Reading a Minibinder Interface on a Viral-Metagenome Thiol Oxidase, Edit by Edit

The target is a thiol oxidase from a viral metagenome, and the sequence shown may be only one domain of it. Thiol oxidases are enzymes that help form disulfide bonds. The binder is a minibinder of 76 residues.

Target sequence: MDVSFWGPSGWQLLHLIAEGGAQDAKSTLDIMPFILPCKYCRKSAIRFRKQDPPSGDLQKWLYDFHNKVNNKLIKQHVEDPKCILPVPAPLFEQIQKRYASILDSQPTEIPGRDFLYCIAYNFDPAEQNVKHHETFWMLLKGSFPFPEFRKHIRIPDFHSRTEYLDSVHSMFSNMKPQKSIQSISQQLAYYKSGCTKKTYKGKTCKKVGTGYTKNRDRKRTYRLTHSRLLSI

Starting binder sequence: MDFDYDFDGMSSKEILRAILEMYDAMMDSFDDDEDLSLDNPDSPAYQQLLFAMWNFQEKNGGFLYFRGNELYLELR

The structures, contacts and outcomes described here are all computed by a model; none is a laboratory measurement.

The site on the target has three neighboring parts. One is a greasy, proline-rich loop, from P81 to L91. Beside it lie helix residues including H66, I95, R98 and Y99. The third part is a strand and the segment after it, from R220 to L230, which mixes arginines with greasy residues.

The starting binder meets this site with two helices and a two-stranded sheet. Helix 1 lies against target L224, H226 and L229. Helix 2 covers the proline-rich loop and reaches R98 and Y99. Strand 2 pairs with the target's own strand through backbone hydrogen bonds, from binder L71 to target L224 and from binder L73 to target Y222. Each variant below is built on the parent sequence, meaning the best design so far.

1. Q57→V and R76→I are made together, in helix 2 and at the C-terminal end. The model says this pair weakens the interface with the target, so the parent sequence stays as it is. Before the edits, binder Q57 rests on target V87, while binder R76 forms a salt bridge with target D114 and touches F5 and Y191. Afterwards, neither new side chain has a reliably placed contact. Isoleucine carries no charge, so losing the partner for D114 may contribute, but the pair cannot be separated.

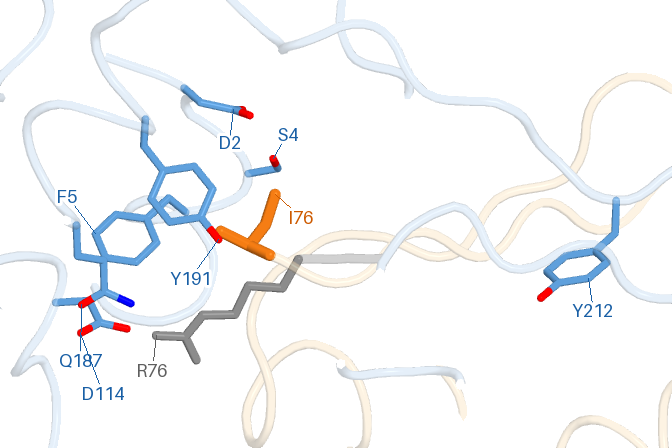
The R76→I edit, with the old side chain in gray, the new one in orange and target residues in blue, including F5, D114 and Y191. Only one of the repeated predictions is pictured each time, with dashes for its possible hydrogen bonds; only those that persist from model to model count as bonds in the text.

2. E21→M changes a helix 1 residue. Carrying it, the binder is predicted to be unchanged in binding relative to the parent sequence, and the edit is not kept. Binder E21 has no lasting contact with the target, and M21 only grazes target H226. The likely reason is simple: a side chain at the rim, with little to touch, has little to gain or lose. Elsewhere, binder F63 picks up a contact with target P8.

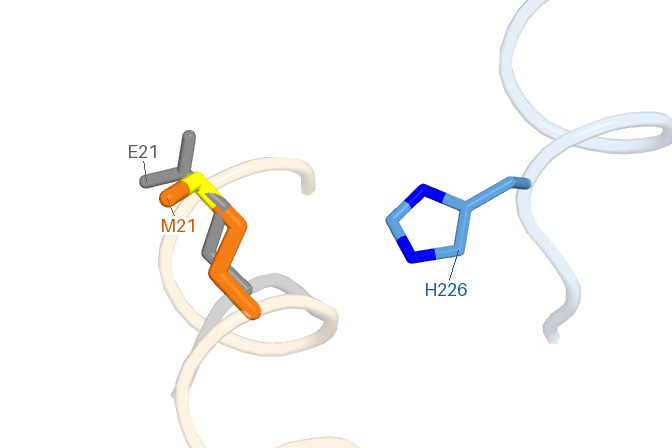
The E21→M edit beside target H226.

3. L64→Y puts a larger, aromatic side chain on strand 1. A quick pass on the edit: it seems binding-neutral in the model's view, and the parent sequence carries on without it. Binder L64 makes only slight contact with target V87 and L224, whereas Y64 lies firmly against V87. The binder also shifts in its predicted pose. F63 and F66 gain contacts with target P86 and L85, but K13, L16 and R17 on helix 1 all lose target L229. Those gains and losses may roughly cancel.

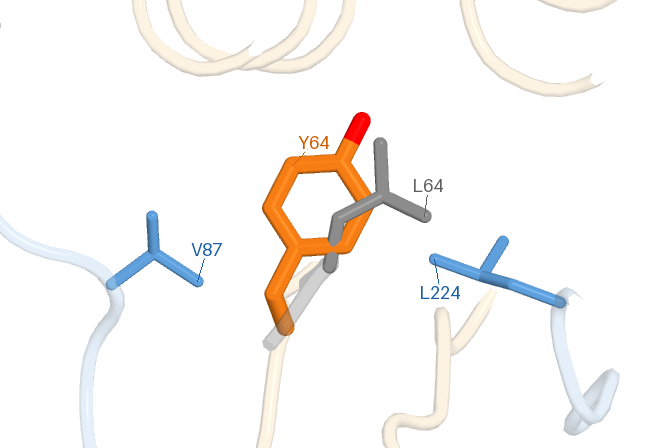
The L64→Y edit near target V87 and L224.

4. The K13→Q variant swaps a charged helix 1 side chain for a neutral polar one. Toward the target, it is predicted to be neither stronger nor weaker, so lysine remains. Binder K13 packs against target L229; Q13 instead uses its side chain to hydrogen-bond with the backbone of that same residue. Binder L16 also gains a contact with target L224. One kind of contact replaces another here, which fits a level result.

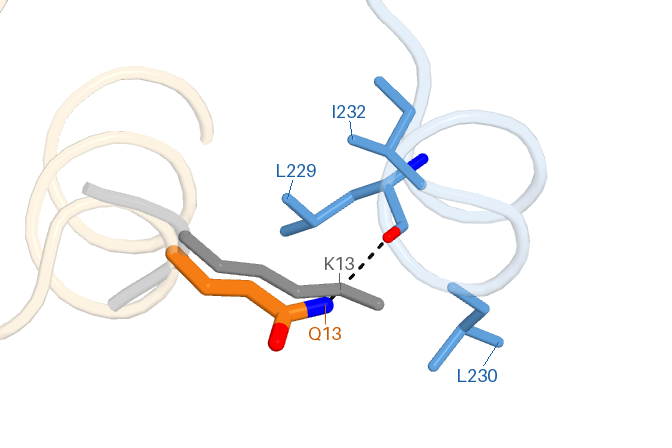
The K13→Q edit near target L229, L230 and I232.

5. W54→Q replaces the large aromatic residue in the middle of helix 2. The model says the edit weakens the interface with the target, and it is dropped. Binder W54 sits among target H66, A89, P90 and I95 and hydrogen-bonds to Y99. Q54 has no reliably placed contact in that pocket. Glutamine is smaller and more polar, so it probably fills a largely greasy pocket less well than tryptophan does.

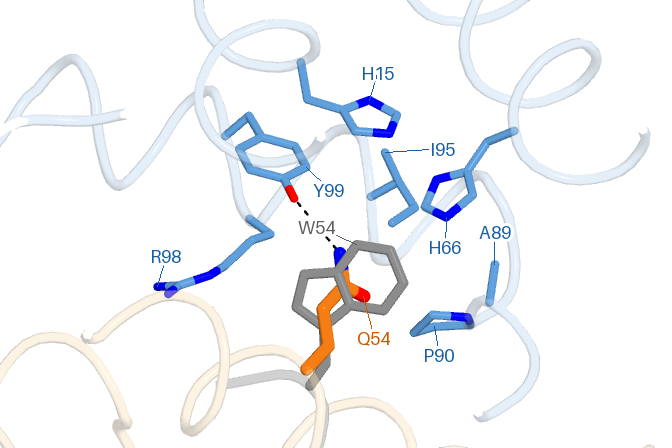
The W54→Q edit among target H66, A89, P90, I95 and Y99.

6. F51→L on helix 2 and E74→R on strand 2 are made together. Carrying both, the binder is predicted to be improved in binding relative to the parent sequence, and the pair becomes part of the new parent. Binder L51 keeps F51's contacts with target P90 and R98 but gives up Q94. At the other site, E74 only brushes target R220 and T221, while R74 lies against I84. Removing a negative charge and trimming an aromatic ring are both possible contributors, and this variant cannot say which matters.

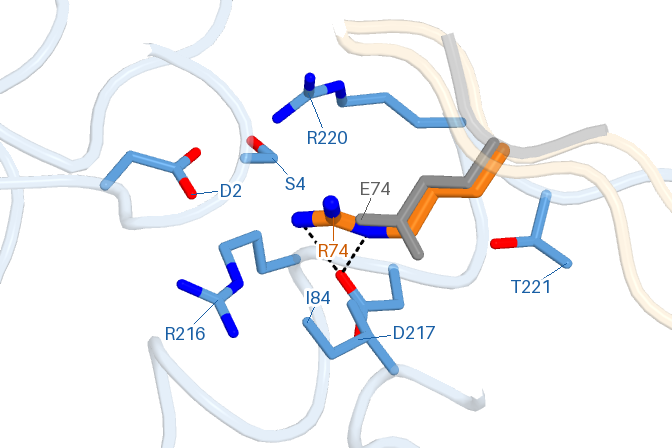
The E74→R edit near target I84, D217, R220 and T221.

7. Q47→R adds a positive charge to helix 2. A quick pass on the edit: it seems to hurt binding, by the model's estimate, and glutamine stays. Binder Q47 packs on target P90, L91 and Q94, and its side chain hydrogen-bonds to the backbone of L91. R47 keeps only the packing on L91, and its own backbone now hydrogen-bonds to Q94. Nearby, L51 loses R98, while L38 gains P88. Arginine's greater length and charge may suit this snug, mostly greasy spot poorly.

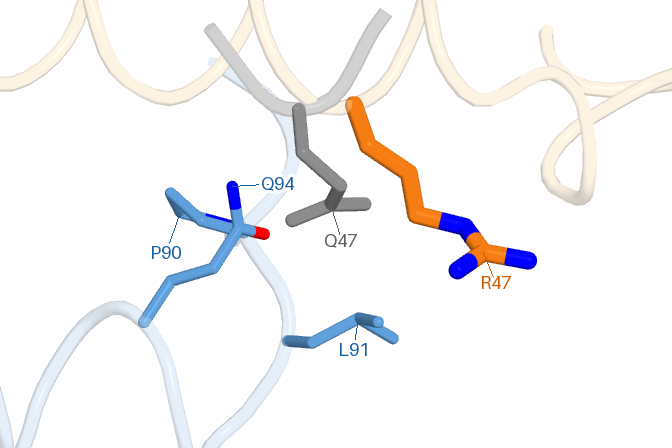
The Q47→R edit near target P90, L91 and Q94.

8. The L50→Q variant places a polar side chain where helix 2 meets the proline-rich loop. Toward the target, it is predicted to be the weaker binder, so the parent sequence is unchanged. Binder L50 packs on target P88 and P90. Q50 stays against P90 and gains side-chain hydrogen bonds to the backbone of P88 and A89, yet Q47 loses its hydrogen bond to L91 and its packing on P90. L51 also loses R98. A polar group among prolines may cost more than its new hydrogen bonds return.

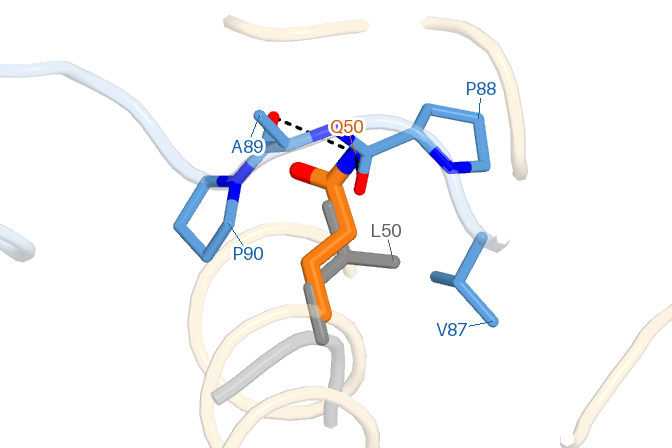
The L50→Q edit against target V87, P88, A89 and P90.

9. R74→N revisits strand 2, replacing the arginine now in the parent. The model says the edit leaves the interface with the target intact, and arginine is retained. Binder R74 packs on target I84. N74 lets that go and uses its side chain to hydrogen-bond with N215, T221 and the backbone of D217. Both residues lack a negative charge, and this position may accept either a long side chain or a short polar one.

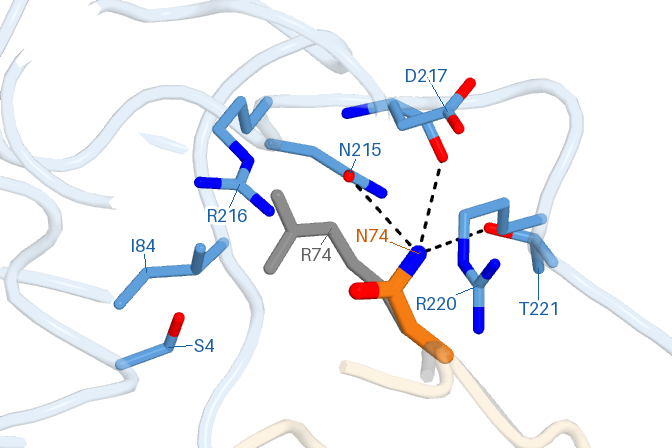
The R74→N edit near target I84, N215, D217 and T221.

10. N55→V exchanges a polar helix 2 side chain for a small greasy one. Carrying it, the binder is predicted to be improved in binding relative to the parent sequence, and valine is carried forward. Binder N55 both hydrogen-bonds to target R98 and packs on it. V55 keeps the packing but cannot make the hydrogen bond, and Q47 loses its contact with P90. The listed contacts therefore do not explain the gain. One possibility is that a nonpolar side chain is simply more at ease in this spot.

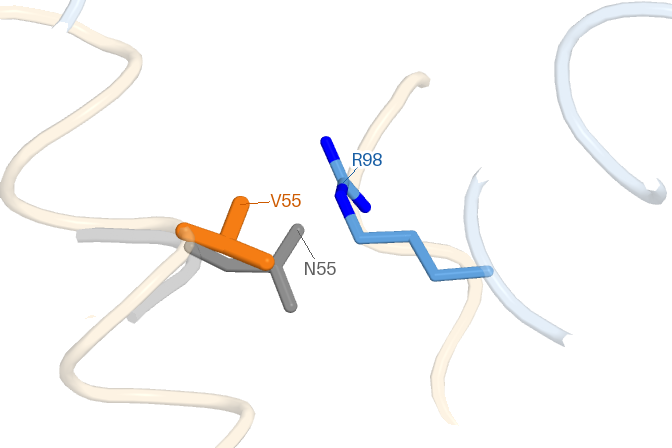
The N55→V edit beside target R98.

11. E58→S on helix 2 and F66→D on strand 1 are made together. A quick pass on the pair: it seems to hurt binding badly in the model's view, and neither edit is kept. Binder E58 packs on target Q12 and Y99, forms a salt bridge with R98 and hydrogen-bonds to Y99. S58 only skims P8, Q12 and Y99. Binder F66 barely reaches L85, and D66 has no lasting contact. Losing the negative charge opposite R98 is a plausible large cost, but the effect of F66→D is not isolated.

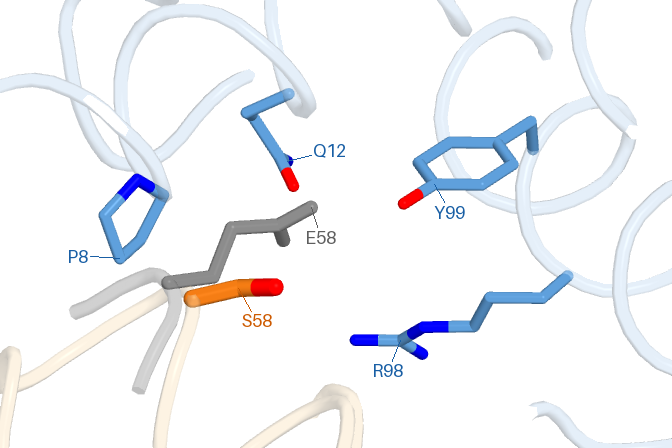
The E58→S edit near target P8, Q12, R98 and Y99.

12. The Q57→Y variant puts an aromatic side chain on helix 2. Toward the target, it is predicted to be neither stronger nor weaker, and glutamine stays. Binder Q57 packs on target P8 and V87; Y57 keeps P8 but loses V87. Around it, F63 trades S4 for L85, and R76 gains S4. Tyrosine is bulkier but can still rest on a proline, which may be why the site tolerates it.

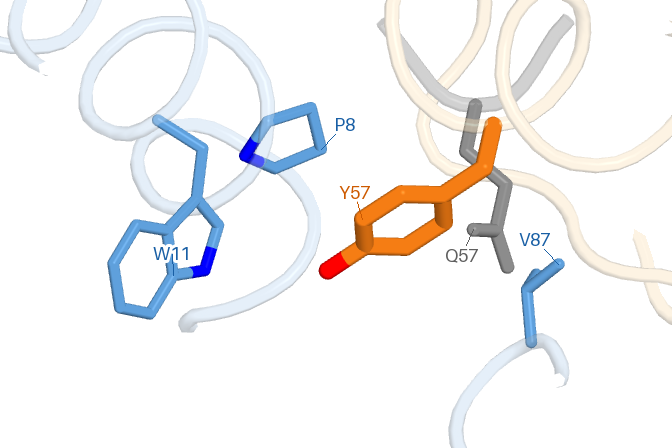
The Q57→Y edit near target P8, W11 and V87.

13. F66→Q returns to strand 1 with a neutral polar residue. The model says the edit strengthens the interface with the target, and glutamine joins the parent sequence. Binder F66 barely reaches target L85, and Q66 has no lasting contact at all. The changes lie elsewhere: the Q57 side chain hydrogen-bonds to the backbone of L85, and F63 gains H77 and L85 while losing S4. Y65 loses L85, and Y72 loses Y222. An aromatic residue with so little to cover may be better replaced by a polar one, though the contacts do not settle it.

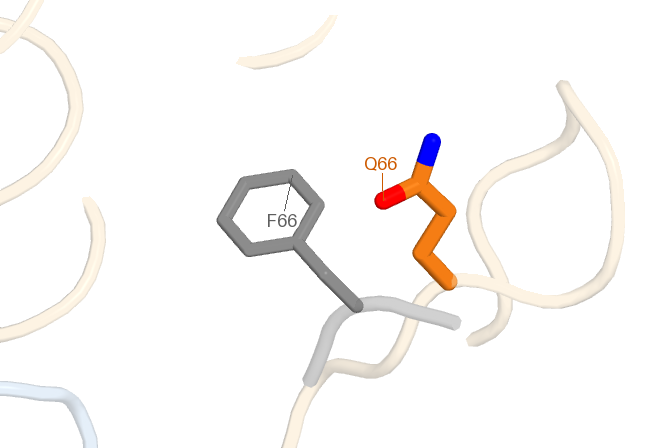
The F66→Q edit, with no target residue close enough to be drawn.

14. D42→Y changes a loop residue at the edge of the interface. Carrying it, the binder is predicted to be unchanged in binding relative to the parent sequence, and aspartate remains. Binder D42 just touches target L91, while Y42 packs against it. The aromatic ring adds contact, but one more contact at the edge may count for little.

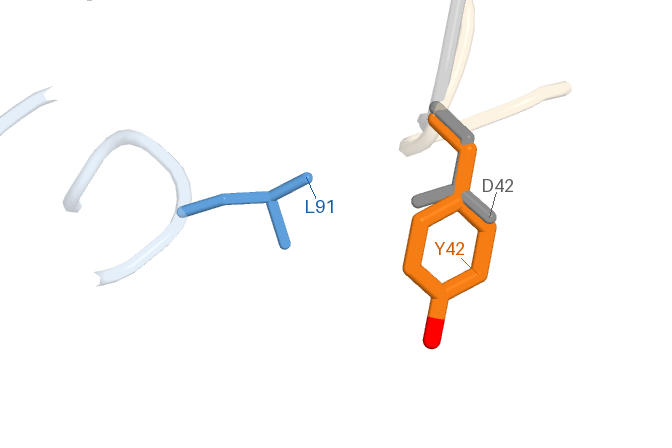
The D42→Y edit beside target L91.

15. Y72→E on strand 2 and L75→E just beyond it are made together. A quick pass on the pair: it seems to hurt binding, as modelled, and both edits are dropped. Binder E72 keeps Y72's contacts with target T221 and R223 and adds a salt bridge with R223. E75 forms a salt bridge with R220 but loses L75's packing on Y222. The pose shifts, and helix 1 gives up contacts with L229 and I232. The new charge pairs evidently do not make up for what is lost, perhaps including greasy surface, though the two edits are not separated.

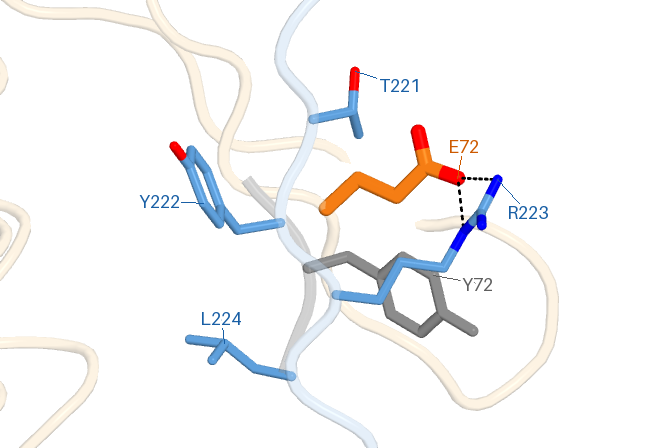
The Y72→E edit near target T221, Y222, R223 and L224.

The best design is the parent sequence after F66→Q. It differs from the start by F51→L, E74→R, N55→V and F66→Q, and it is predicted to bind far better than the starting design.

Best binder sequence: MDFDYDFDGMSSKEILRAILEMYDAMMDSFDDDEDLSLDNPDSPAYQQLLLAMWVFQEKNGGFLYQRGNELYLRLR

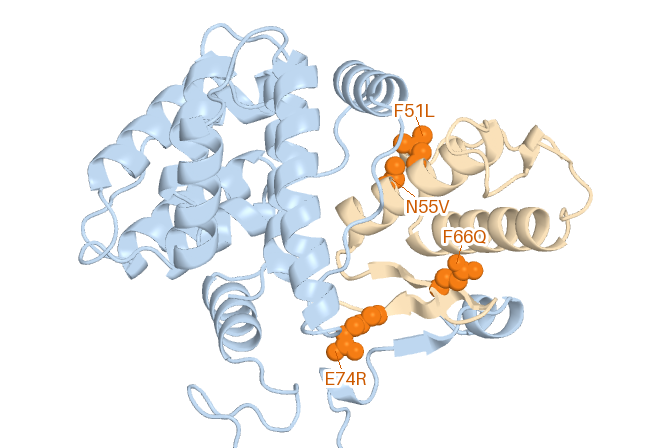
The whole complex of the best design, target in pale blue and binder in pale orange, with the side chains that differ from the start as orange spheres.

What does this target want from a binder? The predictions favor a greasy helix 2 against the proline-rich loop. Position 54 wants the large aromatic tryptophan, and position 50 wants leucine; glutamine is predicted to be worse at either. Position 47 favors glutamine over arginine. Position 55, beside target R98, favors valine over asparagine. Leucine at 51 arrives in a favorable pair, so its own share is unknown.

Charge appears to matter where it meets a partner. Glutamate at 58 faces target R98, and arginine at 76 faces D114. Replacing either is predicted to hurt, but each was changed only alongside another edit. At 74, arginine and asparagine look equivalent; glutamate was replaced only together with F51, so the case against it is suggestive. Tyrosine at 72 and leucine at 75 are best kept as a pair, since two glutamates there are predicted to be worse despite new salt bridges.

Some positions look forgiving: 13, 21, 42 and 64 each accept the one change tried. Position 57 accepts tyrosine, while valine there remains unresolved. At 66, glutamine is favored over phenylalanine, and aspartate is unresolved.

The main things to avoid are polar or charged replacements where helix 2 meets the prolines, and the assumption that every added hydrogen bond, salt bridge or contact will improve predicted binding.